The starting design was a 65-residue helical minibinder, modelled against a polymerase nucleotidyl transferase domain-containing protein from Sulfolobaceae.

Target sequence: MRVIYEERMEVLNNIEKYLNEIKSAVLEKDPKAKILLFGSFVRGNFRPDSDIDILIISEEFGDNPHKYAELVNYIRDKIKHYSLFEFHVVTKKTYEEWYRKFIDVYREI

Starting binder: SIFEPVARVFREAVGDDDEVFEEVEREIRREFDRSGGIIQSPPPSALRILEERGYLDRFREILRQ

Computed backbone of the complex, before any changes:
Amino acid sequence: MRVIYEERMEVLNNIEKYLNEIKSAVLEKDPKAKILLFGSFVRGNFRPDSDIDILIISEEFGDNPHKYAELVNYIRDKIKHYSLFEFHVVTKKTYEEWYRKFIDVYREI
Amino acid sequence: SIFEPVARVFREAVGDDDEVFEEVEREIRREFDRSGGIIQSPPPSALRILEERGYLDRFREILRQ
């Protein structure tokens, strides 16, 4: 999905609002989920064509394409301007065994 | 995008062996494109290259760090 300029600027100018809405939506579906912001946005080398990477660690929704689609569609319905965000949904096992190795800087939201 | 961070983990395993890295990077890119940008495990085809070229043990060690 391609982010158009207006949607991109709206999200960036109101980033904390969007992050809070994402967090609320995720915790509605899985109160035990942990949500990390990572990638170039957190690292400080964000570029005009960069996505904002969100990692959702959830035992219920992780590592399952059907559950991924269910959760991500729910989030997208809530936040309306979602194309700047790239969602990764994994279990704690997958986070520890794989994602942890290439995520060096993150912010828990 | 997670392509570059993922590729860096593989680069660490192969070091300065550019020939092997180019083969591995091609497989990572193929999986990245096929999956829509979601790589939730090391691509099997990239691991096969590491094994055939003698880098798989180093890669596993890096993941355990």
């Amino acid at each position: 999905m391609r982010v158009i300029y207006e949607e991109r600027m709206e999200v960036l100018n109101n980033i904390e609002k969007y992050l809070n809405e994402i967090k609320s939506a995720v915790l509605e579906k899985d109160p035990k989920a942990k949500i990390l912001l990572f990638g170039s946005f957190v690292r400080g080398n964000f570029r005009p064509d960069s996505d904002i990477d969100i990692l959702i660690i959830s035992e219920e929704f992780g590592d399952n394409p059907h559950k991924y689609a269910e959760l991500v569609n729910y989030i997208r319905d809530k936040i309306k301007h979602y194309s700047l965000f790239e969602f990764h949904v994994v279990t704690k096992k997958t986070y520890e065994e794989w994602y942890r190795k290439f995520i060096d800087v993150y912010r828990e939201i | 995008s997670i392509f570059e961070p993922v590729a860096r983990v593989f680069r660490e395993a192969v070091g300065d062996d550019d020939e092997v890295f180019e083969e591995v990077e091609r497989e990572i890119r193929r999986e990245f494109d096929r999956s829509g940008g979601i790589i939730q495990s090391p691509p099997p085809s990239a691991l096969r290259i590491l094994e055939e070229r003698g880098y798989l043990d180093r890669f596993r060690e890096i993941l355990r760090q």

The binder's first helix lay against the target's helical Trp98, Lys101 and Phe102, and its fourth helix also met Trp98 and Lys101. Its N-terminus and the loop from Ile38 to Pro42 reached the target's strands around His88, with that loop touching Trp98 and Tyr99 too. All structures and changes in binding described here were computed, and none was checked by measurement. Each trial modified the parent sequence, meaning the best design up to then.

Trial 1 swapped the binder's valine 9 to proline and leucine 63 to isoleucine. Val9 had rested against the target's Lys101 and Phe102, and Leu63 against Trp98 and Lys101. The pair was predicted to reduce affinity sharply, and the variant could not be placed reliably on the target. Proline disrupts helical hydrogen bonding and isoleucine crowds a helix backbone more than leucine does, so either could have contributed.

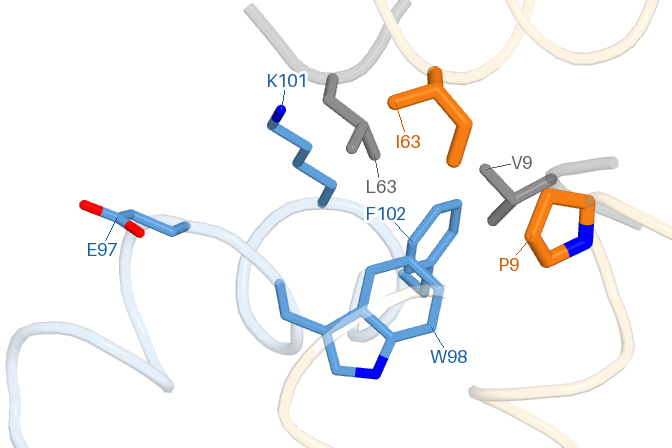
Valine 9 to proline and leucine 63 to isoleucine near Trp98, Lys101 and Phe102, with old side chains gray, new ones orange and target residues blue. Only one of the repeated predictions is pictured each time, with dashes for its possible hydrogen bonds; a bond that most other predictions lack is treated as absent in the text.

Trial 2 swapped isoleucine 62 to valine and glutamine 65 to isoleucine. Ile62 had lain against the target's Lys101 and hydrogen-bonded to it through the binder backbone, while Gln65 only grazed it. The computed result was a regression from the parent sequence. Ile65 still brushed Lys101, but Val62 kept no lasting target contact. That loss may explain the result, though neither swap was tried alone.

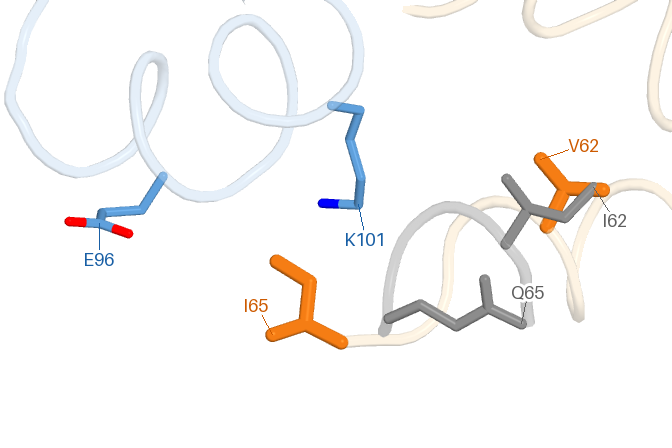
Isoleucine 62 to valine and glutamine 65 to isoleucine, with the target's Glu96 and Lys101.

Trial 3 swapped serine 41 to phenylalanine, at a loop position that skimmed the target's Trp98. This variant was predicted to be a much weaker binder, and no dependable bound arrangement emerged. The loop may have lacked room for a large ring.

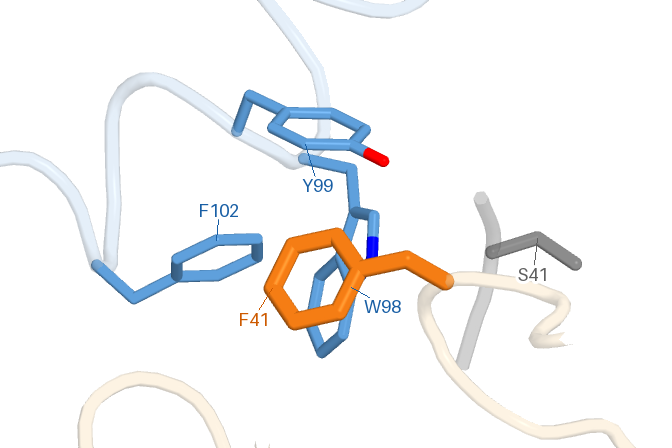
Serine 41 to phenylalanine, laid onto the parent's pose beside the target's Trp98, Tyr99 and Phe102.

Trial 4 swapped proline 42 to phenylalanine, replacing a loop residue that sat against the target's Trp98. Introducing it lowered predicted affinity greatly and left the binder's placement uncertain. Proline both restrains a backbone and offers a compact surface to aromatic rings, and phenylalanine probably could not reproduce that combination.

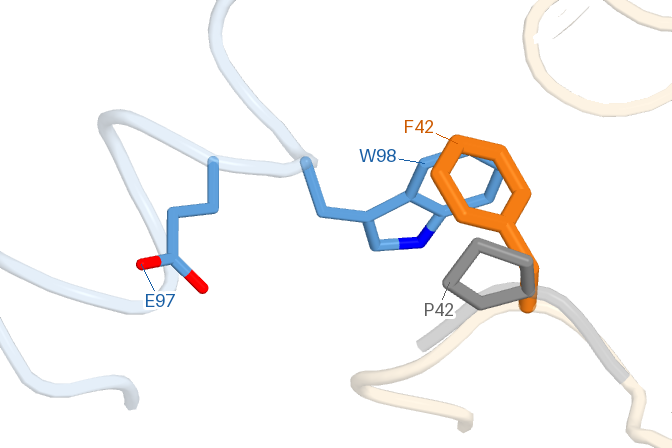
Proline 42 to phenylalanine, overlaid on the parent's pose near the target's Glu97 and Trp98.

Trial 5 swapped valine 24 to isoleucine in the second helix, where the valine had no regular contact with the target. The modelled variant seemed no different as a binder. Ile24 also stayed clear of the target, so its extra carbon presumably mattered little. The starting design remained the parent sequence.

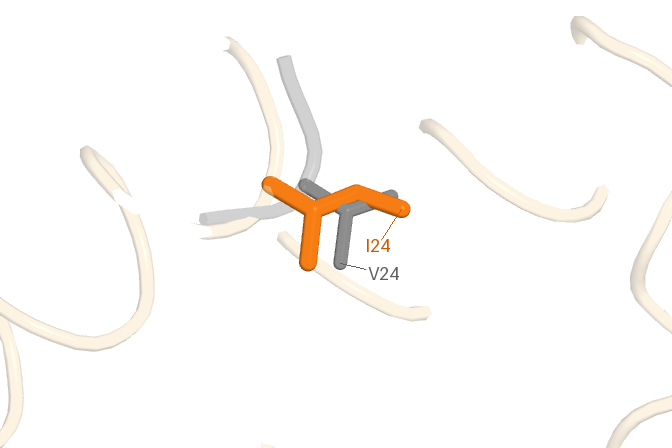
Valine 24 to isoleucine, with no target residue near enough to draw.

Trial 6 swapped glutamine 40 to leucine. This loop glutamine had hydrogen-bonded to the backbone of the target's Val89 and leaned on Val90 and Tyr99. The variant was predicted to bind better and became the parent sequence. Leu40 lay against the target's Asp63 instead, and the backbone hydrogen bond from the binder's Ile62 to Lys101 disappeared. The contacts alone do not explain the gain, although leucine may be cheaper to shield from water than a polar amide.

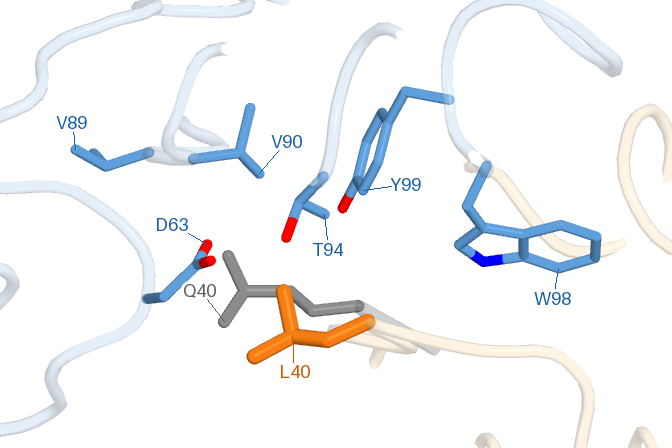
Glutamine 40 to leucine among the target's Asp63, Val89, Val90 and Tyr99.

Trial 7 swapped valine 9 to leucine and isoleucine 39 to valine. In the parent sequence, Val9 touched the target's Phe102, and the backbone of Ile39 hydrogen-bonded to Trp98. Together the swaps enhanced predicted affinity, and both were carried forward. Val39 kept the hydrogen bond, while Leu9 reached Trp98 as well as Phe102. Leucine's longer reach and preference for helices offer a plausible reason, but the credit belongs to the pair.

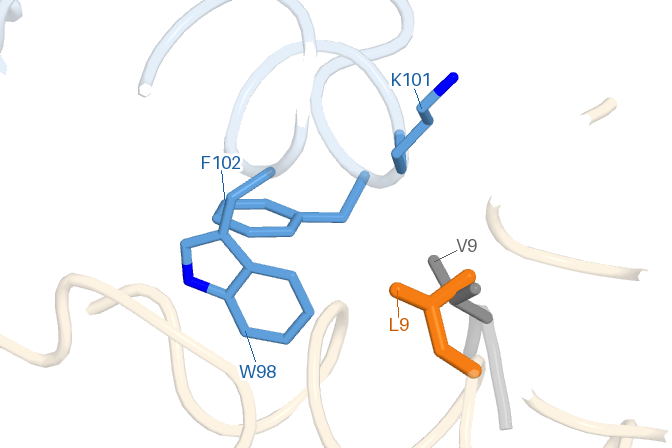
Valine 9 to leucine beside the target's Trp98, Lys101 and Phe102.

Trial 8 swapped serine 1 to methionine and leucine 40 to valine. The backbone of Ser1 had by then formed hydrogen bonds to the target's Asp53 and Glu86, and Leu40 met Asp63. The prediction was a large step back, with no trustworthy placement of the binder. Methionine may have crowded the acidic site, or valine may have been too short for the loop's contact.

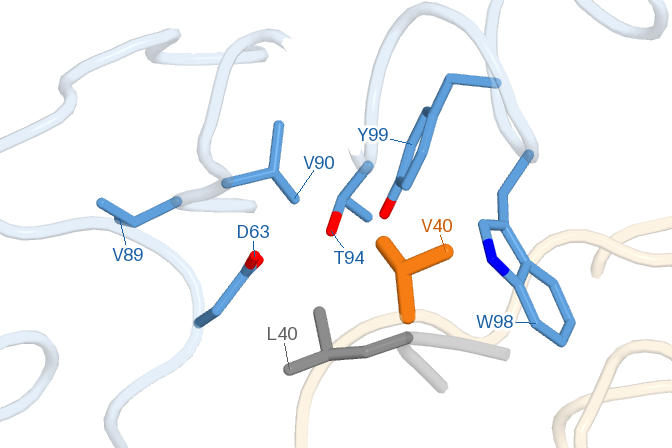
Leucine 40 to valine, with the target's Asp63, Val90 and Tyr99.

Trial 9 swapped serine 1 to histidine, at the terminus whose backbone bonded to the target's Asp53 and Glu86. The variant was computed to be a far weaker binder. His1 kept the backbone bond to Asp53 and still hydrogen-bonded to Glu86, though no longer through its backbone. Such similar contacts hardly explain the drop, but a small residue may let the positively charged terminus sit better between the acids.

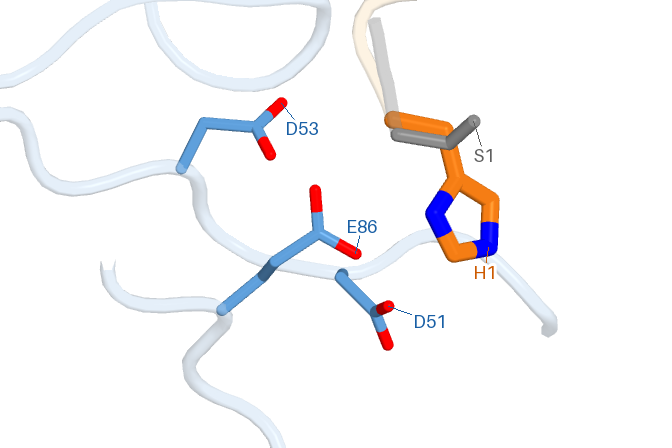
Serine 1 to histidine near the target's Asp51, Asp53 and Glu86.

Trial 10 swapped leucine 9 to alanine and glycine 37 to alanine. Leu9 had covered the target's Trp98 and Phe102, while Gly37 made glancing contact with Glu86 and His88. These swaps cut predicted affinity steeply, and the model found no convincing complex. Ala9 offered less hydrophobic surface, and Ala37 may have strained a loop shape that needed glycine. Their effects could not be separated.

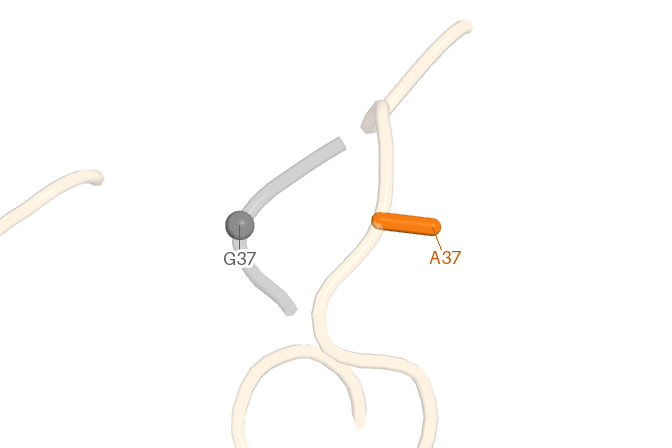
Glycine 37 to alanine, laid onto the parent's pose, with no target residue close enough to show.

Trial 11 swapped proline 42 to phenylalanine again, now in the updated parent sequence, where the proline still met the target's Trp98. In the model it seemed a much weaker binder, again without a reliable position. The swaps adopted in between had apparently not made this site more tolerant.

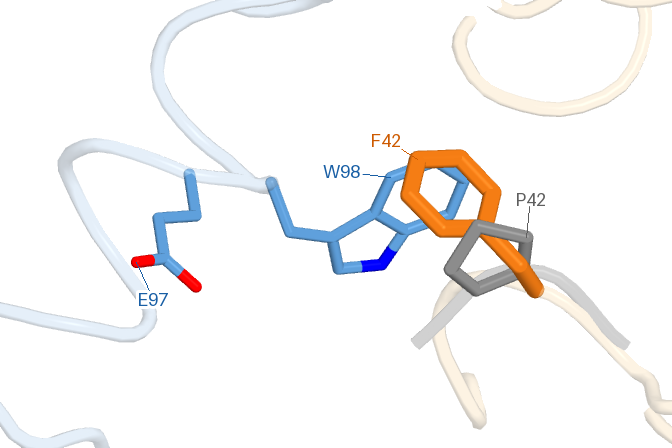
Proline 42 to phenylalanine, superimposed on the updated parent's pose by the target's Glu97 and Trp98.

Trial 12 swapped proline 42 to alanine, putting a small side chain in place of the ring against the target's Trp98. Relative to the parent sequence, it was expected to bind far worse, and its placement was uncertain. Since small and large replacements both fared badly, proline's own shape and rigidity probably mattered, beyond any question of crowding.

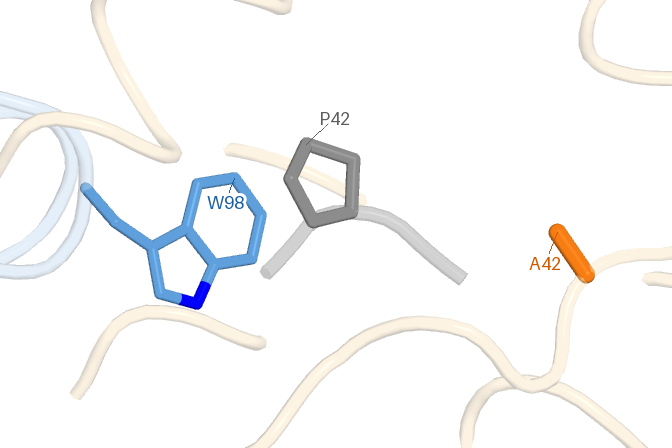
Proline 42 to alanine, laid onto the parent's pose next to the target's Trp98.

Trial 13 swapped glutamine 65 to glutamate at the C-terminus, which lightly touched the target's Lys101. The substitution was about neutral for predicted affinity and was not kept. Glu65 likewise only brushed the lysine. An opposite charge on a loose chain end probably gains little because water screens it.

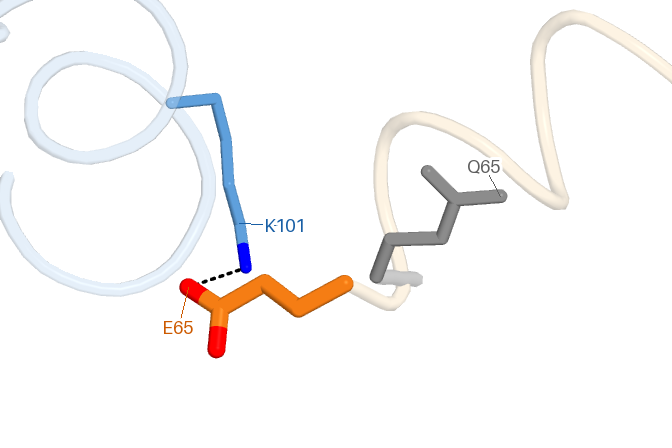
Glutamine 65 to glutamate near the target's Lys101.

Trial 14 swapped isoleucine 38 to asparagine, where the loop isoleucine had rested on the target's His88. The computed outcome was a large regression. Asn38 instead touched Tyr68 and hydrogen-bonded to the backbone of Val89, and the binder's Val39 gained a backbone bond to Tyr99. The new polar contacts apparently did not repay the loss of hydrophobic cover on His88.

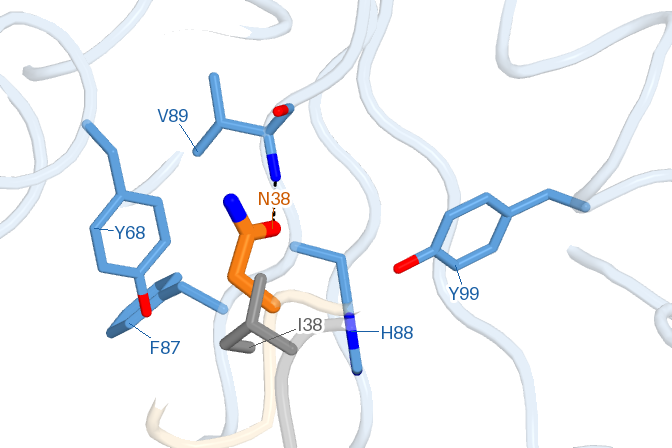
Isoleucine 38 to asparagine among the target's Tyr68, His88, Val89 and Tyr99.

Trial 15 swapped valine 39 to phenylalanine, at the residue whose backbone hydrogen-bonded to the target's Trp98. This was predicted to be a weaker binder than the parent sequence. Phe39 kept that bond, but the binder's Ser1 lost its backbone bond to Glu86, and Ile38 came off His88. The ring may have shifted the loop and disturbed nearby contacts.

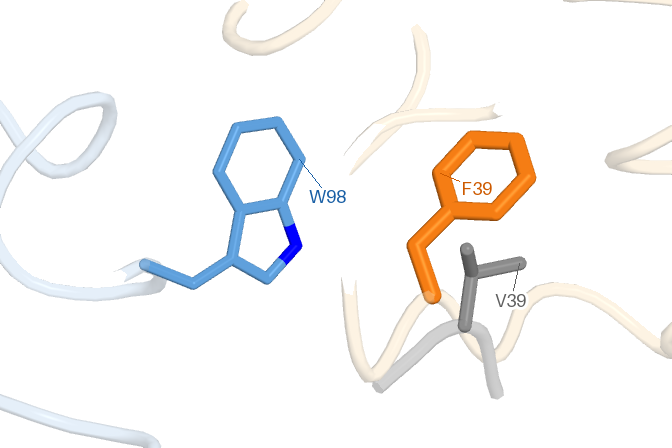
Valine 39 to phenylalanine beside the target's Trp98.

Trial 16 swapped arginine 8 to lysine in the first helix, where the arginine sat close to the like charge of the target's Arg43. Introducing lysine lowered predicted affinity markedly, and no credible docking resulted. Both side chains are positive, so the contacts do not account for this.

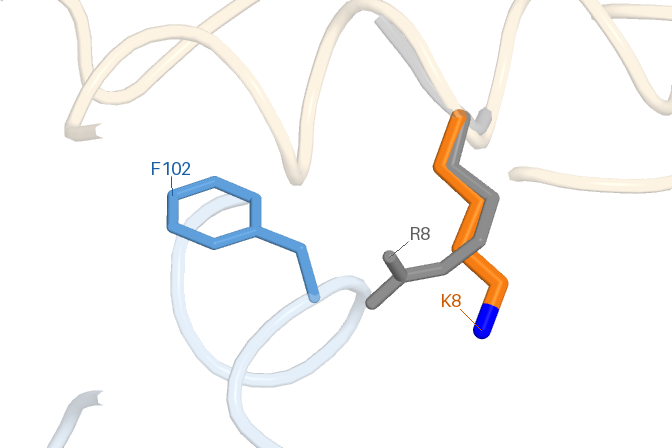
Arginine 8 to lysine, overlaid on the parent's pose near the target's Phe102.

Trial 17 swapped valine 6 to serine, at a first-helix position against the target's Trp98 and Phe102. The modelled variant appeared to bind far more weakly. Ser6 still touched both rings, the binder's Val39 gained a backbone bond to Tyr99 and Leu40 reached Thr94, but Ile38 left His88. A small polar group probably suited the aromatic surface poorly, even while contacting it.

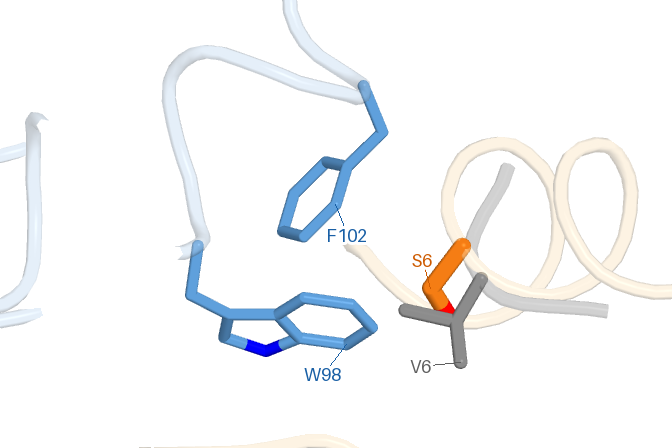
Valine 6 to serine against the target's Trp98 and Phe102.

The best design overall came from trial 7 and carried glutamine 40 to leucine, valine 9 to leucine and isoleucine 39 to valine. It was predicted to bind far better than the start, with a confidently modelled interface.

Final binder: SIFEPVARLFREAVGDDDEVFEEVEREIRREFDRSGGIVLSPPPSALRILEERGYLDRFREILRQ

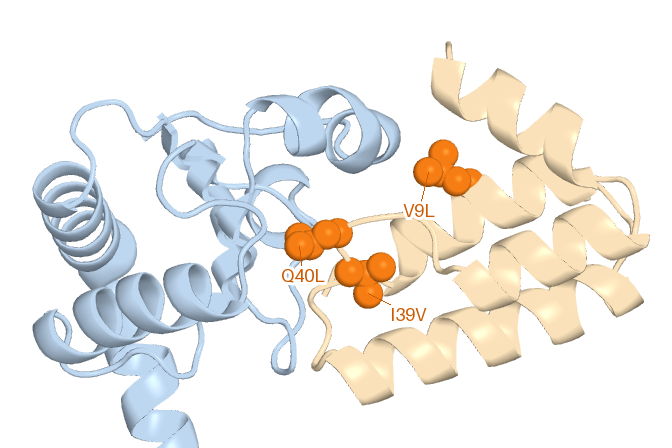
The whole final complex, with the target pale blue, the binder pale orange and side chains that differ from the start as orange spheres.

The predictions favored hydrophobic cover for the target's Trp98 and Phe102, supplied by the binder's Ile2, Pro5, Val6, Leu9 and Pro42, with Ile2 and Ile38 against His88 and Leu63 against Lys101. They favored leucine over glutamine at binder position 40, proline at 42 and a compact aliphatic residue at 39, whose backbone bonded to Trp98. Serine suited position 1, beside the target's Asp53 and Glu86, and arginine was preferred to lysine at 8 for unclear reasons. The modelled swaps to avoid were aromatic rings at binder positions 1, 39, 41 and 42, and polar side chains at 6 and 38, even when new hydrogen bonds came with them.